# Shaping a minibinder for 6-carboxy-5,6,7,8-tetrahydropterin synthase

A phenylalanine on a strand of 6-carboxy-5,6,7,8-tetrahydropterin synthase offered a binder two kinds of contact: a ring for nonpolar side chains and a backbone for hydrogen bonds. A 72-residue minibinder began with one helix across this residue and a second beside a nearby loop.

Target sequence: MEIRLDGWRLNLTFAAAHFIADYSKCSRLHGHSYAVSIVIKGEPKKGIILDFVELKNKIRQIIEELDHKVIIPTKGEIKINMGENEIEVKHREKRFIFPKEDCAFIPTESSSAENLASYILQKFLESFVPPSNIEEVGIGVDEGYGQGAWAWRKIK

Starting binder: NREEDEQIANVVKIALFFVKQHGVRAMNDEEKRDLAQTQMGEYGEEAYRRALSILREVMRELREEERRRRRQ

Folding the sequences together gives this model.
């Protein structure tokens, strides 16, 4: 049995800018409206798999750190140079300079929807101790309507 | 040399900003190795190991300071 939270309908959304090194038009700085969905698979315990309000609050806490930011992956080929009040990011001939406060680091190779889904899933599981009735967790990240990626973790 | 030392300082600054955002425990040993490799790899194996050693020491000190603060 499963419960589902639809990110667009619940306004579990954030706006962010990024670029994907060496990937056609995506290598230019651009932004998306993102939506984060979650699926929890498990068996009801006293008729309930998990509290919906708690799930929404946890997702909002995670996406708040990304909202209105330039997302910078730290494990990839992007070179990062830390100034006093700014961050310079470089890849090949491209160079960008942003205020520090406008940037969010994620520990991924890219800022693709696939990497964001995996990252958000990891953050959720770090702050969430699954009760015994939970079997699997999935996080979906959409880049605008109709396209996105899902990451899954089996608990049991 | 001076360029290598400046880049090691940059690696530490990246880690400190990351920790400010994600907490000190998010900079685990795998993350330290990845960061050091990404930012120091072109300087050779010895520079990488030097940066990683410094990064491990800095993170150890931050974890100790966090524990001290929680006791107060």
């Amino acid at each position: 049995m499963e419960i589902r939270l639809d990110g667009w309908r619940l306004n579990l959304t954030f706006a962010a800018a990024h670029f994907i090194a060496d990937y056609s038009k995506c290598s230019r700085l651009h932004g998306h409206s993102y939506a984060v969905s979650i699926v929890i698979k498990g068996e009801p315990k006293k008729g309930i798999i998990l509290d919906f309000v708690e799930l929404k609050n946890k997702i909002r806490q995670i996406i708040e750190e990304l909202d209105h930011k330039v997302i910078i992956p730290t494990k990839g080929e992007i070179k990062i140079n830390m100034g006093e009040n700014e961050i310079e990011v470089k890849h090949r001939e491209k160079r960008f300079i942003f205020p520090k406060e406008d940037c969010a680091f994620i520990p991924t190779e890219s800022s693709s929807a696939e990497n964001l889904a995996s990252y958000i899933l990891q953050k959720f599981l770090e702050s969430f101790v699954p009760p015994s009735n939970i079997e699997e967790v999935g996080i979906g990240v959409d880049e605008g309507y109709g396209q996105g990626a899902w990451a899954w973790r089996k608990i049991k | 040399n001076r360029e290598e030392d400046e880049q090691i300082a940059n690696v530490v600054k990246i880690a400190l900003f990351f920790v400010k955002q994600h907490g000190v425990r998010a900079m685990n040993d795998e993350e330290k190795r990845d960061l050091a490799q990404t930012q120091m790899g072109e300087y050779g194996e010895e520079a990488y190991r030097r940066a990683l050693s410094i990064l491990r020491e800095v993170m150890r000190e931050l974890r100790e300071e966090e524990r001290r603060r929680r006791r107060q």

That phenylalanine was the target's F105. A script chose replacements in the binder, and each new design was compared with the baseline, the best design up to that point. All structures and binding outcomes here were predicted by computer, and none was measured.

## The first helix and the target's strands

The first design combined N10->E/I14->G/F18->L. Binder N10 had hydrogen-bonded to the backbone of target I80 and M82, binder I14 had rested against target I80, M82 and F105, and binder F18 had met target F105 and P107. For this trio, the model expected binding to fall sharply. It could not place the binder reliably. Glutamate lacks asparagine's hydrogen-bond donor, and glycine removes a nonpolar side chain while loosening a helix, so either could have contributed.

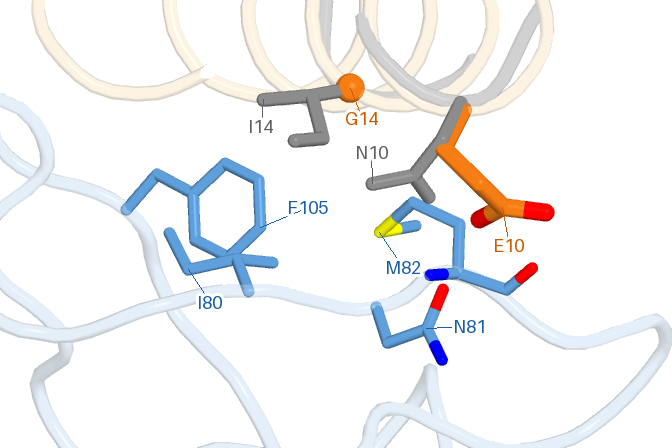
N10->E and I14->G laid onto the earlier pose, with old side chains in gray, new ones in orange, and target I80, N81, M82 and F105 in blue. These views use one predicted model apiece and draw its polar contacts as dashes; the text goes by what most predictions agree on, which may be fewer bonds.

Next came K13->R/F17->H/E31->D. Binder K13 had touched target M82, binder F17 had nestled among target M82, I87, K100 and F105, and binder E31 had formed a salt bridge with target K75. The design registered as a large predicted regression from the baseline. Its position was uncertain, though a polar histidine in the largely greasy surroundings of F17 was a plausible cause.

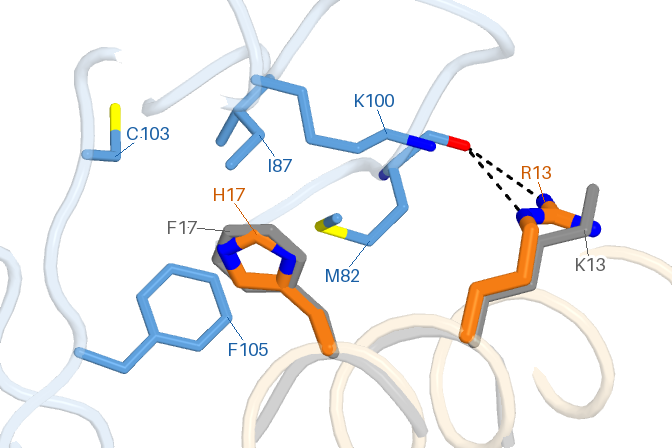
F17->H and K13->R beside target M82, I87, K100, C103 and F105.

## Glutamines on the two helices

Q39->V changed a residue on the binder's second helix that had only grazed target I78, K79 and I80. This variant was predicted to bind far less avidly than the baseline. No dependable pose emerged, and such light contacts did not explain so large a loss. Valine's poor fit in helices, or the loss of a long polar side chain, may have mattered.

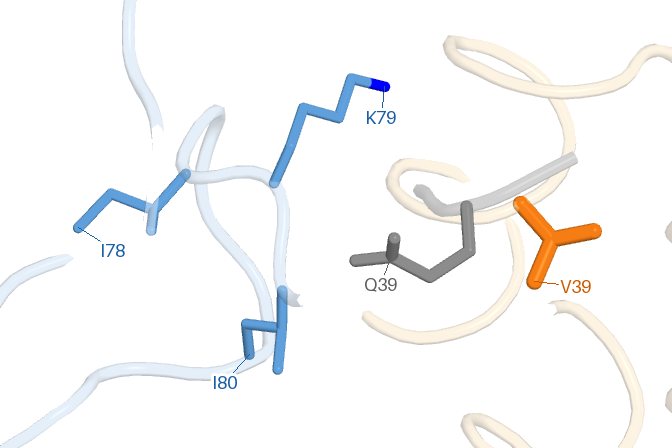
Q39->V laid onto the earlier pose, near target I78, K79 and I80.

On the first helix, Q21->N shortened a side chain that had leaned on target A104 and hydrogen-bonded to the backbone of target F105. Predicted affinity went down. The model was unsure of the pose, but asparagine carries the same amide one carbon closer to the helix, which suggested that reach was important.

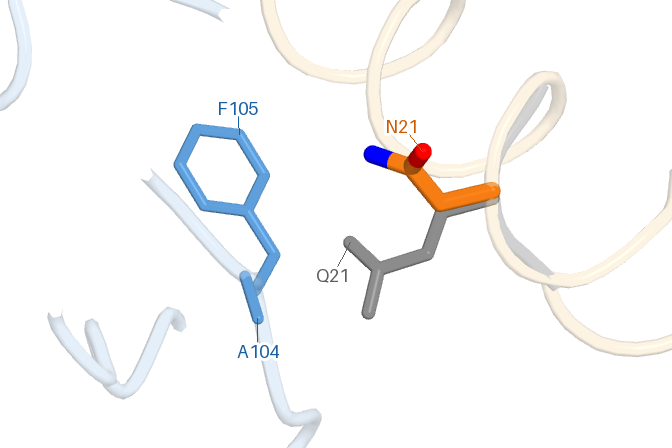
Q21->N next to target A104 and F105.

## Between the target's K75 loop and F105

F18->A/E31->H/D34->A altered the binder ring that had lain against target F105 and P107, along with the acids that had paired with target K75. Following these replacements, the binder was expected to hold on about as tightly as the baseline, which stayed in place. Binder A18 only brushed target F105, and binder A34 still touched K75 without the salt bridge. Binder H31 hydrogen-bonded to target T74 and settled against T74, K75 and P107, so gains may have offset losses.

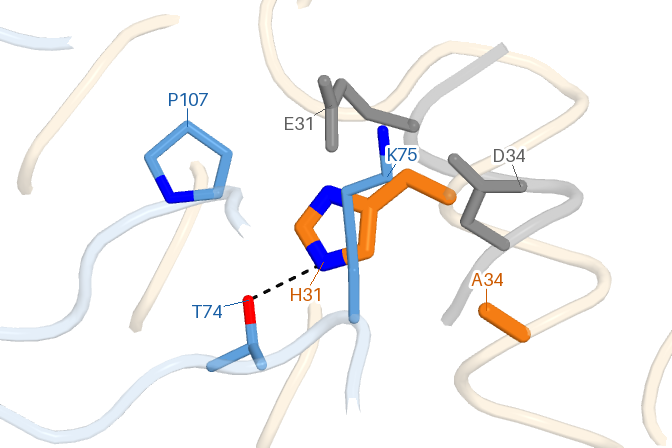
E31->H and D34->A with target T74, K75 and P107.

Q21->P returned to the binder glutamine that had contacted target A104 and the F105 backbone. For this replacement, the model expected binding to fall. The complex was poorly defined. Proline cannot donate a hydrogen bond and tends to bend a helix, both probable drawbacks here.

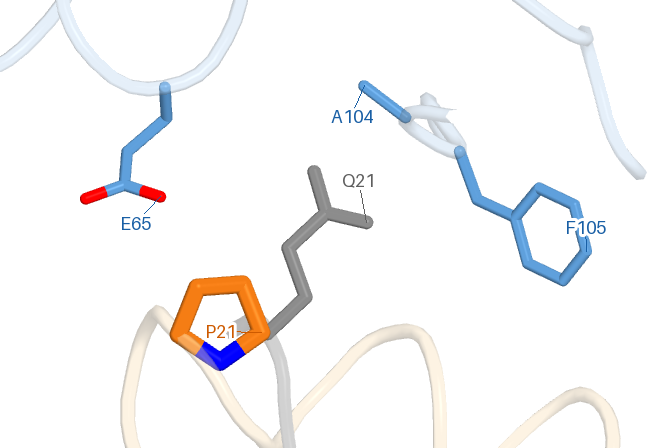
Q21->P with target E65, A104 and F105.

In F17->I/F18->Y/T38->D, the binder's two phenylalanines had together covered target M82, I87, K100, F105 and P107, while its T38 had made a backbone hydrogen bond to target K79. The computed result was a steep step back from the baseline. The model settled on no clear arrangement. Reshaping both aromatic side chains may have spoiled the nonpolar fit, although the aspartate could also have contributed.

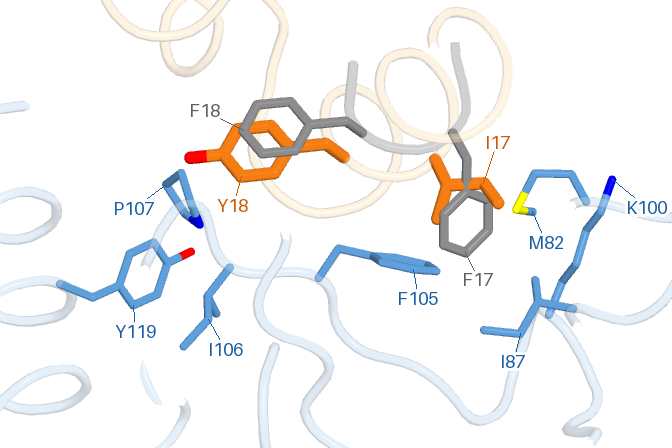
F17->I and F18->Y among target M82, I87, K100, F105, P107 and Y119.

## Around the binder's second helix

G41->S added a small side chain in the loop after the second helix, where glycine had made no lasting contact with the target. The variant was predicted to bind more avidly, and it became the baseline. The new serine hydrogen-bonded to target K79. That bond probably helped secure the edge of the interface, and replacing a flexible glycine may also have steadied the loop.

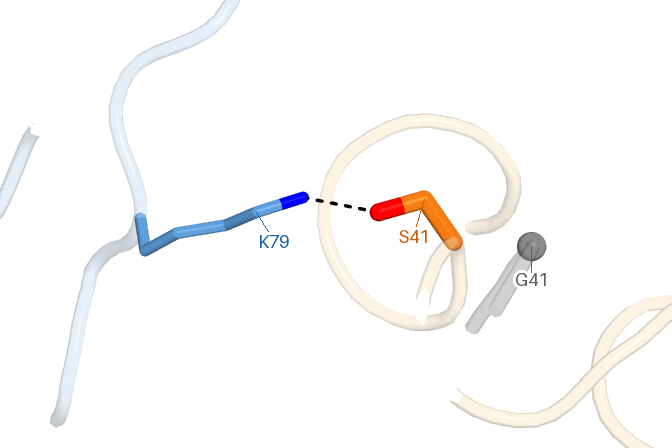
G41->S beside target K79.

V11->T/K13->E/E31->H was built on that design. Binder V11 had lacked a steady partner on the target, K13 had rested on target M82, and E31 had paired with target K75. This was a large predicted improvement, and all three replacements were carried forward. Binder T11 stayed out of contact and E13 still met target M82, while H31 again hydrogen-bonded to target T74 and fitted against T74, K75 and P107. Elsewhere, binder F18 reached target I106, binder E30 leaned on target K75, and binder E42 gained a salt bridge to target K79, though T38 lost its backbone bond to that lysine. The histidine's combination of a flat ring and polar nitrogens seemed well suited to the loop, but no design isolated its effect.

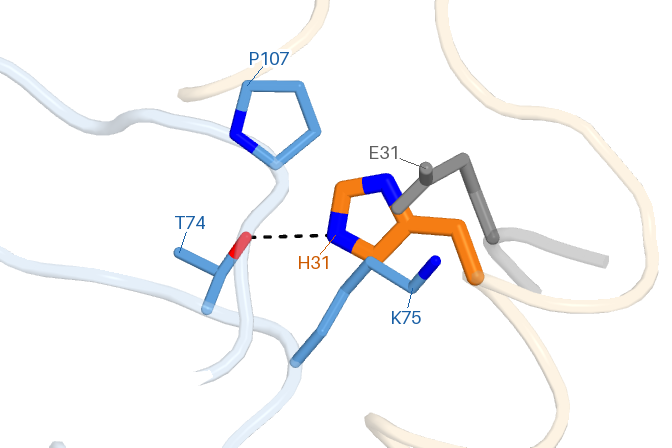
E31->H with target T74, K75 and P107.

## The target's F105 strand and Y119

I14->L/F18->Y/Q21->N made three conservative changes around target F105. Binder I14 had touched target I80, M82 and F105, binder F18 had lain along target F105, I106 and P107, and binder Q21 had bonded to the F105 backbone. Predicted affinity dropped steeply. There was no trustworthy pose to inspect. The shorter amide had already been unfavorable alone, and the other changes may have added to its cost.

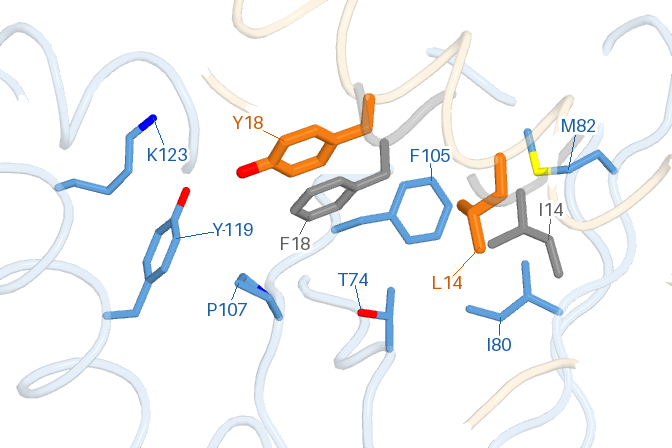
I14->L and F18->Y near target T74, I80, M82, F105, P107 and Y119.

In H22->N/E30->D/K32->M, binder H22 had bonded to the backbone of target F105 and rested against target Y119. Binder E30 had formed a salt bridge with target K75, and binder K32 had made no consistent contact. Following these replacements, the binder was expected to bind more tightly, and it became the baseline. Its N22 kept the backbone bond and hydrogen-bonded to target Y119, while D30 preserved the salt bridge. A compact amide may have suited those polar partners better than a ring, though the gain belonged to the set as a whole.

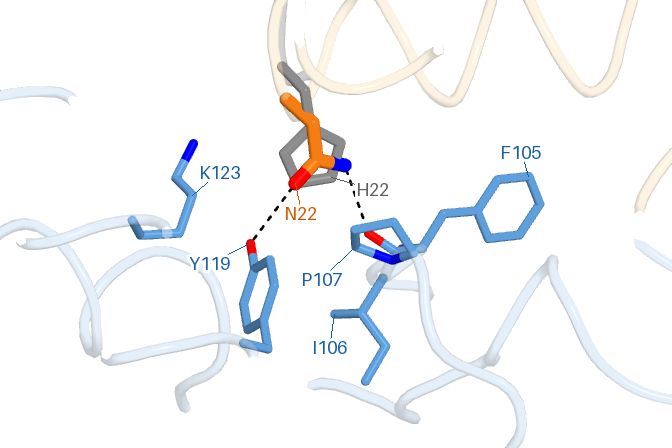
H22->N with target F105, I106, P107, Y119 and K123.

Q21->I replaced a binder amide that by now hydrogen-bonded to the backbone of both target C103 and F105. For this design, the model expected binding to weaken. Isoleucine sat against target A104, and binder N22 gained a backbone hydrogen bond to target K123. Neither apparently made up for the glutamine's bonds, which fitted the earlier results with asparagine and proline.

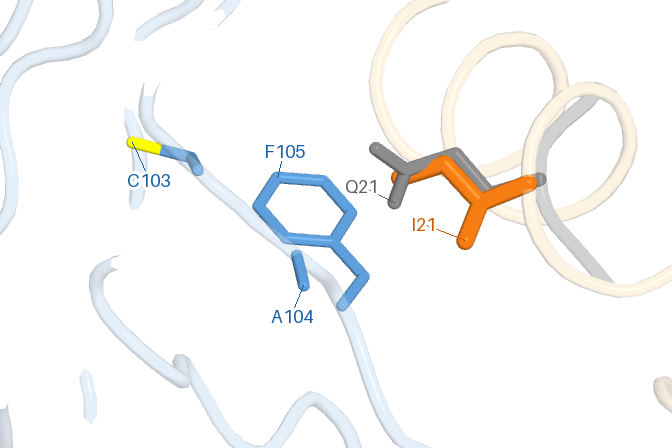
Q21->I beside target C103, A104 and F105.

## Along the target's K79 to M82 strand

N10->M/L35->S/E42->D involved both helices and the loop beyond them. Binder N10 had bonded to target N81 and the backbone of I80 and M82, binder L35 had skimmed target T74, and binder E42 had paired with target K79. The design came out as a major predicted regression. Its placement was unresolved. Methionine could not reproduce the amide's hydrogen bonds, a likely cost, though losing the leucine or shortening the acid may also have hurt.

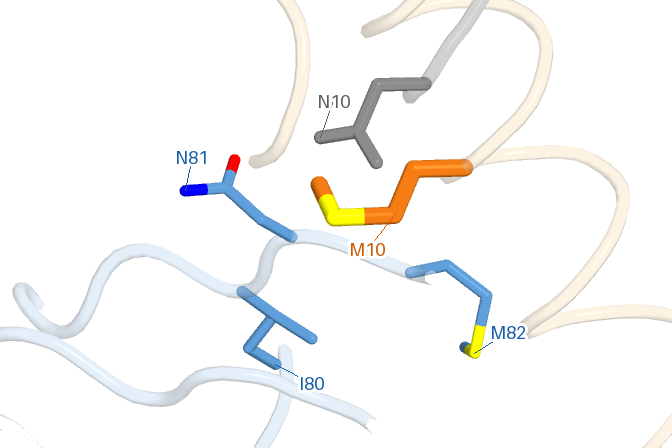
N10->M alongside target I80, N81 and M82.

## The nonpolar middle of the first helix

F18->M/N22->H/T38->S came next. Binder F18 had covered target F105, I106 and P107, and binder N22 had linked the target's F105 backbone with Y119. Binder T38 had bonded to the backbone of target G76 and touched target E77. The variant was predicted to bind much less avidly than the baseline. Each new residue still found partners: M18 met target T74, F105 and P107, H22 bonded to target E65, Y119 and the F105 backbone, and S38 bonded to target G76 and K79. However, binder H31 lost its hold on target T74, and binder Q39 no longer rested on target K79. Those indirect losses may have outweighed the new contacts.

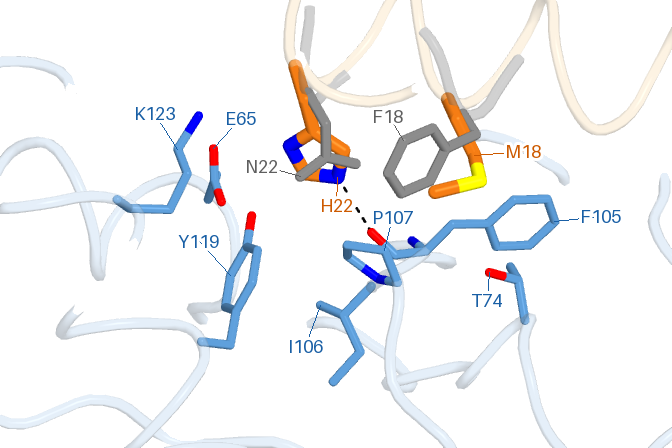
F18->M and N22->H among target E65, T74, F105, P107 and Y119.

F18->L changed only the binder ring that had lain over target F105, I106 and P107. Predicted affinity was essentially flat, and the baseline kept its phenylalanine. Leucine reached the same residues, while binder N22 settled against target Y119, binder A26 met target P107, and binder H31 bonded to the backbone of target T74. This position appeared to accept nonpolar bulk without requiring an aromatic ring.

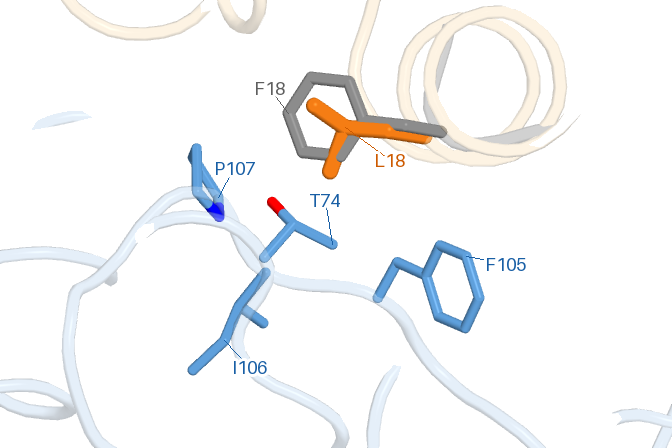
F18->L with target T74, F105, I106 and P107.

I14->L swapped in an isomer where the binder's isoleucine had fitted against target I80, M82 and F105. Following this replacement, the binder was expected to bind less tightly. Leucine touched the same residues, and binder E13 gained a salt bridge to target K100, but binder F17 lost contact with target I87. Moving the side chain's branch point may have disturbed the neighboring ring.

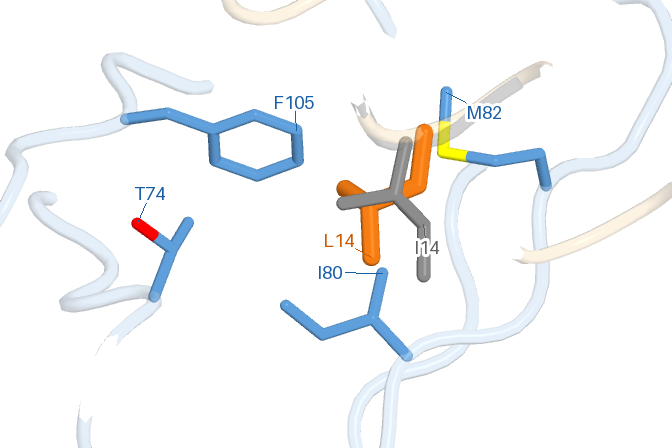
I14->L near target T74, I80, M82 and F105.

In I14->V/F18->P/H31->N, binder I14 and F18 had spanned the target's I80, M82, F105, I106 and P107, while binder H31 had engaged target T74, K75 and P107. For this combination, the model expected binding to fall a long way. It offered no reliable picture of the complex. A proline within the first helix was a likely culprit, perhaps compounded by smaller side chains at the other two positions.

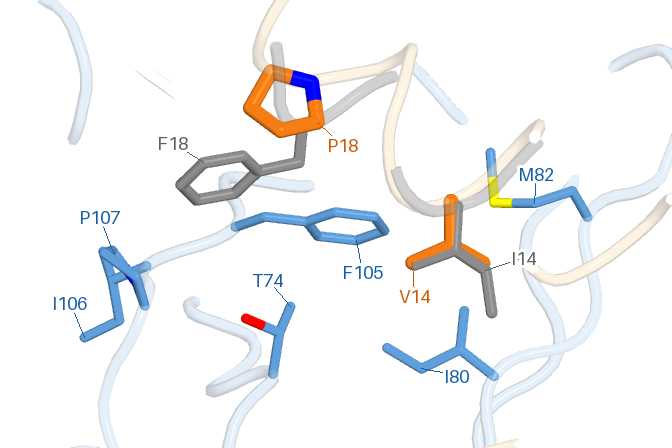
I14->V and F18->P with target T74, I80, M82, F105, I106 and P107.

F18->Y/A26->V/D34->I again changed the binder ring over target F105, I106 and P107. Binder A26 had lightly touched target P107, and binder D34 had formed a salt bridge with target K75. The prediction was a large regression from the baseline. Binder Y18 kept target F105 and P107 but lost I106, V26 had no steady partner, and I34 touched target K75 without pairing with its charge. Binder Q21 and T38 picked up contacts with target A104 and K79, respectively. The added hydroxyl and the lost charge were both plausible costs, although an earlier design had given up D34 with little net change.

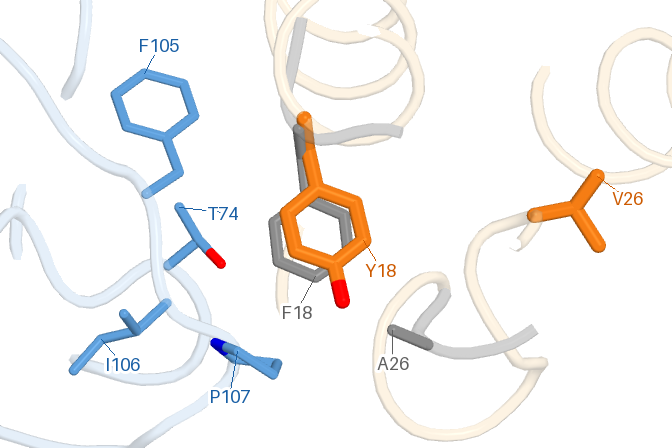
F18->Y and A26->V near target T74, F105, I106 and P107.

## The whole interface

The best design was the one formed by H22->N/E30->D/K32->M, which also carried G41->S and V11->T/K13->E/E31->H. It was predicted to bind far better than the starting binder, and the model was confident in its interface.

Final binder: NREEDEQIANTVEIALFFVKQNGVRAMNDDHMRDLAQTQMSEYGEEAYRRALSILREVMRELREEERRRRRQ

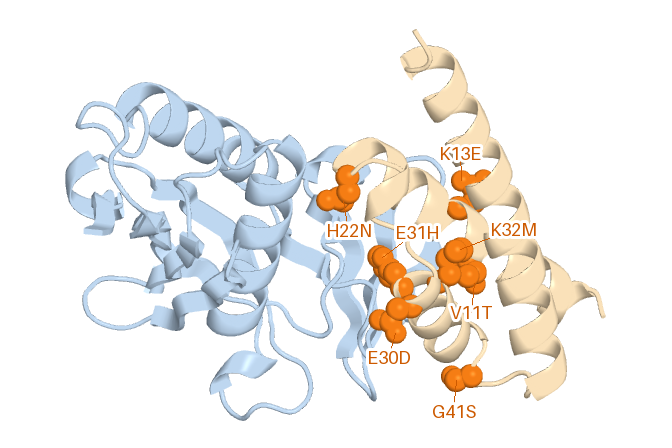
The final complex, with the target in pale blue, the binder in pale orange, and side chains that differ from the start as orange spheres.

The predictions favored a closely fitted nonpolar face on the binder's first helix, with I14 and F17 against target M82 and F105, and F18 extending to target P107. Position 14 preferred isoleucine even to leucine, whereas position 18 accepted leucine about as well as phenylalanine. Amides flanked this face, as binder N10, Q21 and N22 hydrogen-bonded to the backbone of the target's strands. The evidence was clearest for Q21, since N10, F17 and N22 changed only alongside other residues.

Around the second helix, the predictions favored polar and acidic side chains. Binder H31 met target T74, D30 and D34 paired with target K75, Q39 bonded to the backbone of target I78 and I80, and S41 and E42 engaged target K79. Of these, Q39 and S41 had the support of single replacements.

The predictions argued against shortening or removing the amide at binder position 21, placing valine at 39, or putting proline in the first helix. Glycine at 14 and tyrosine at 18 also appeared only in designs predicted to bind much more weakly, although neither was tried alone.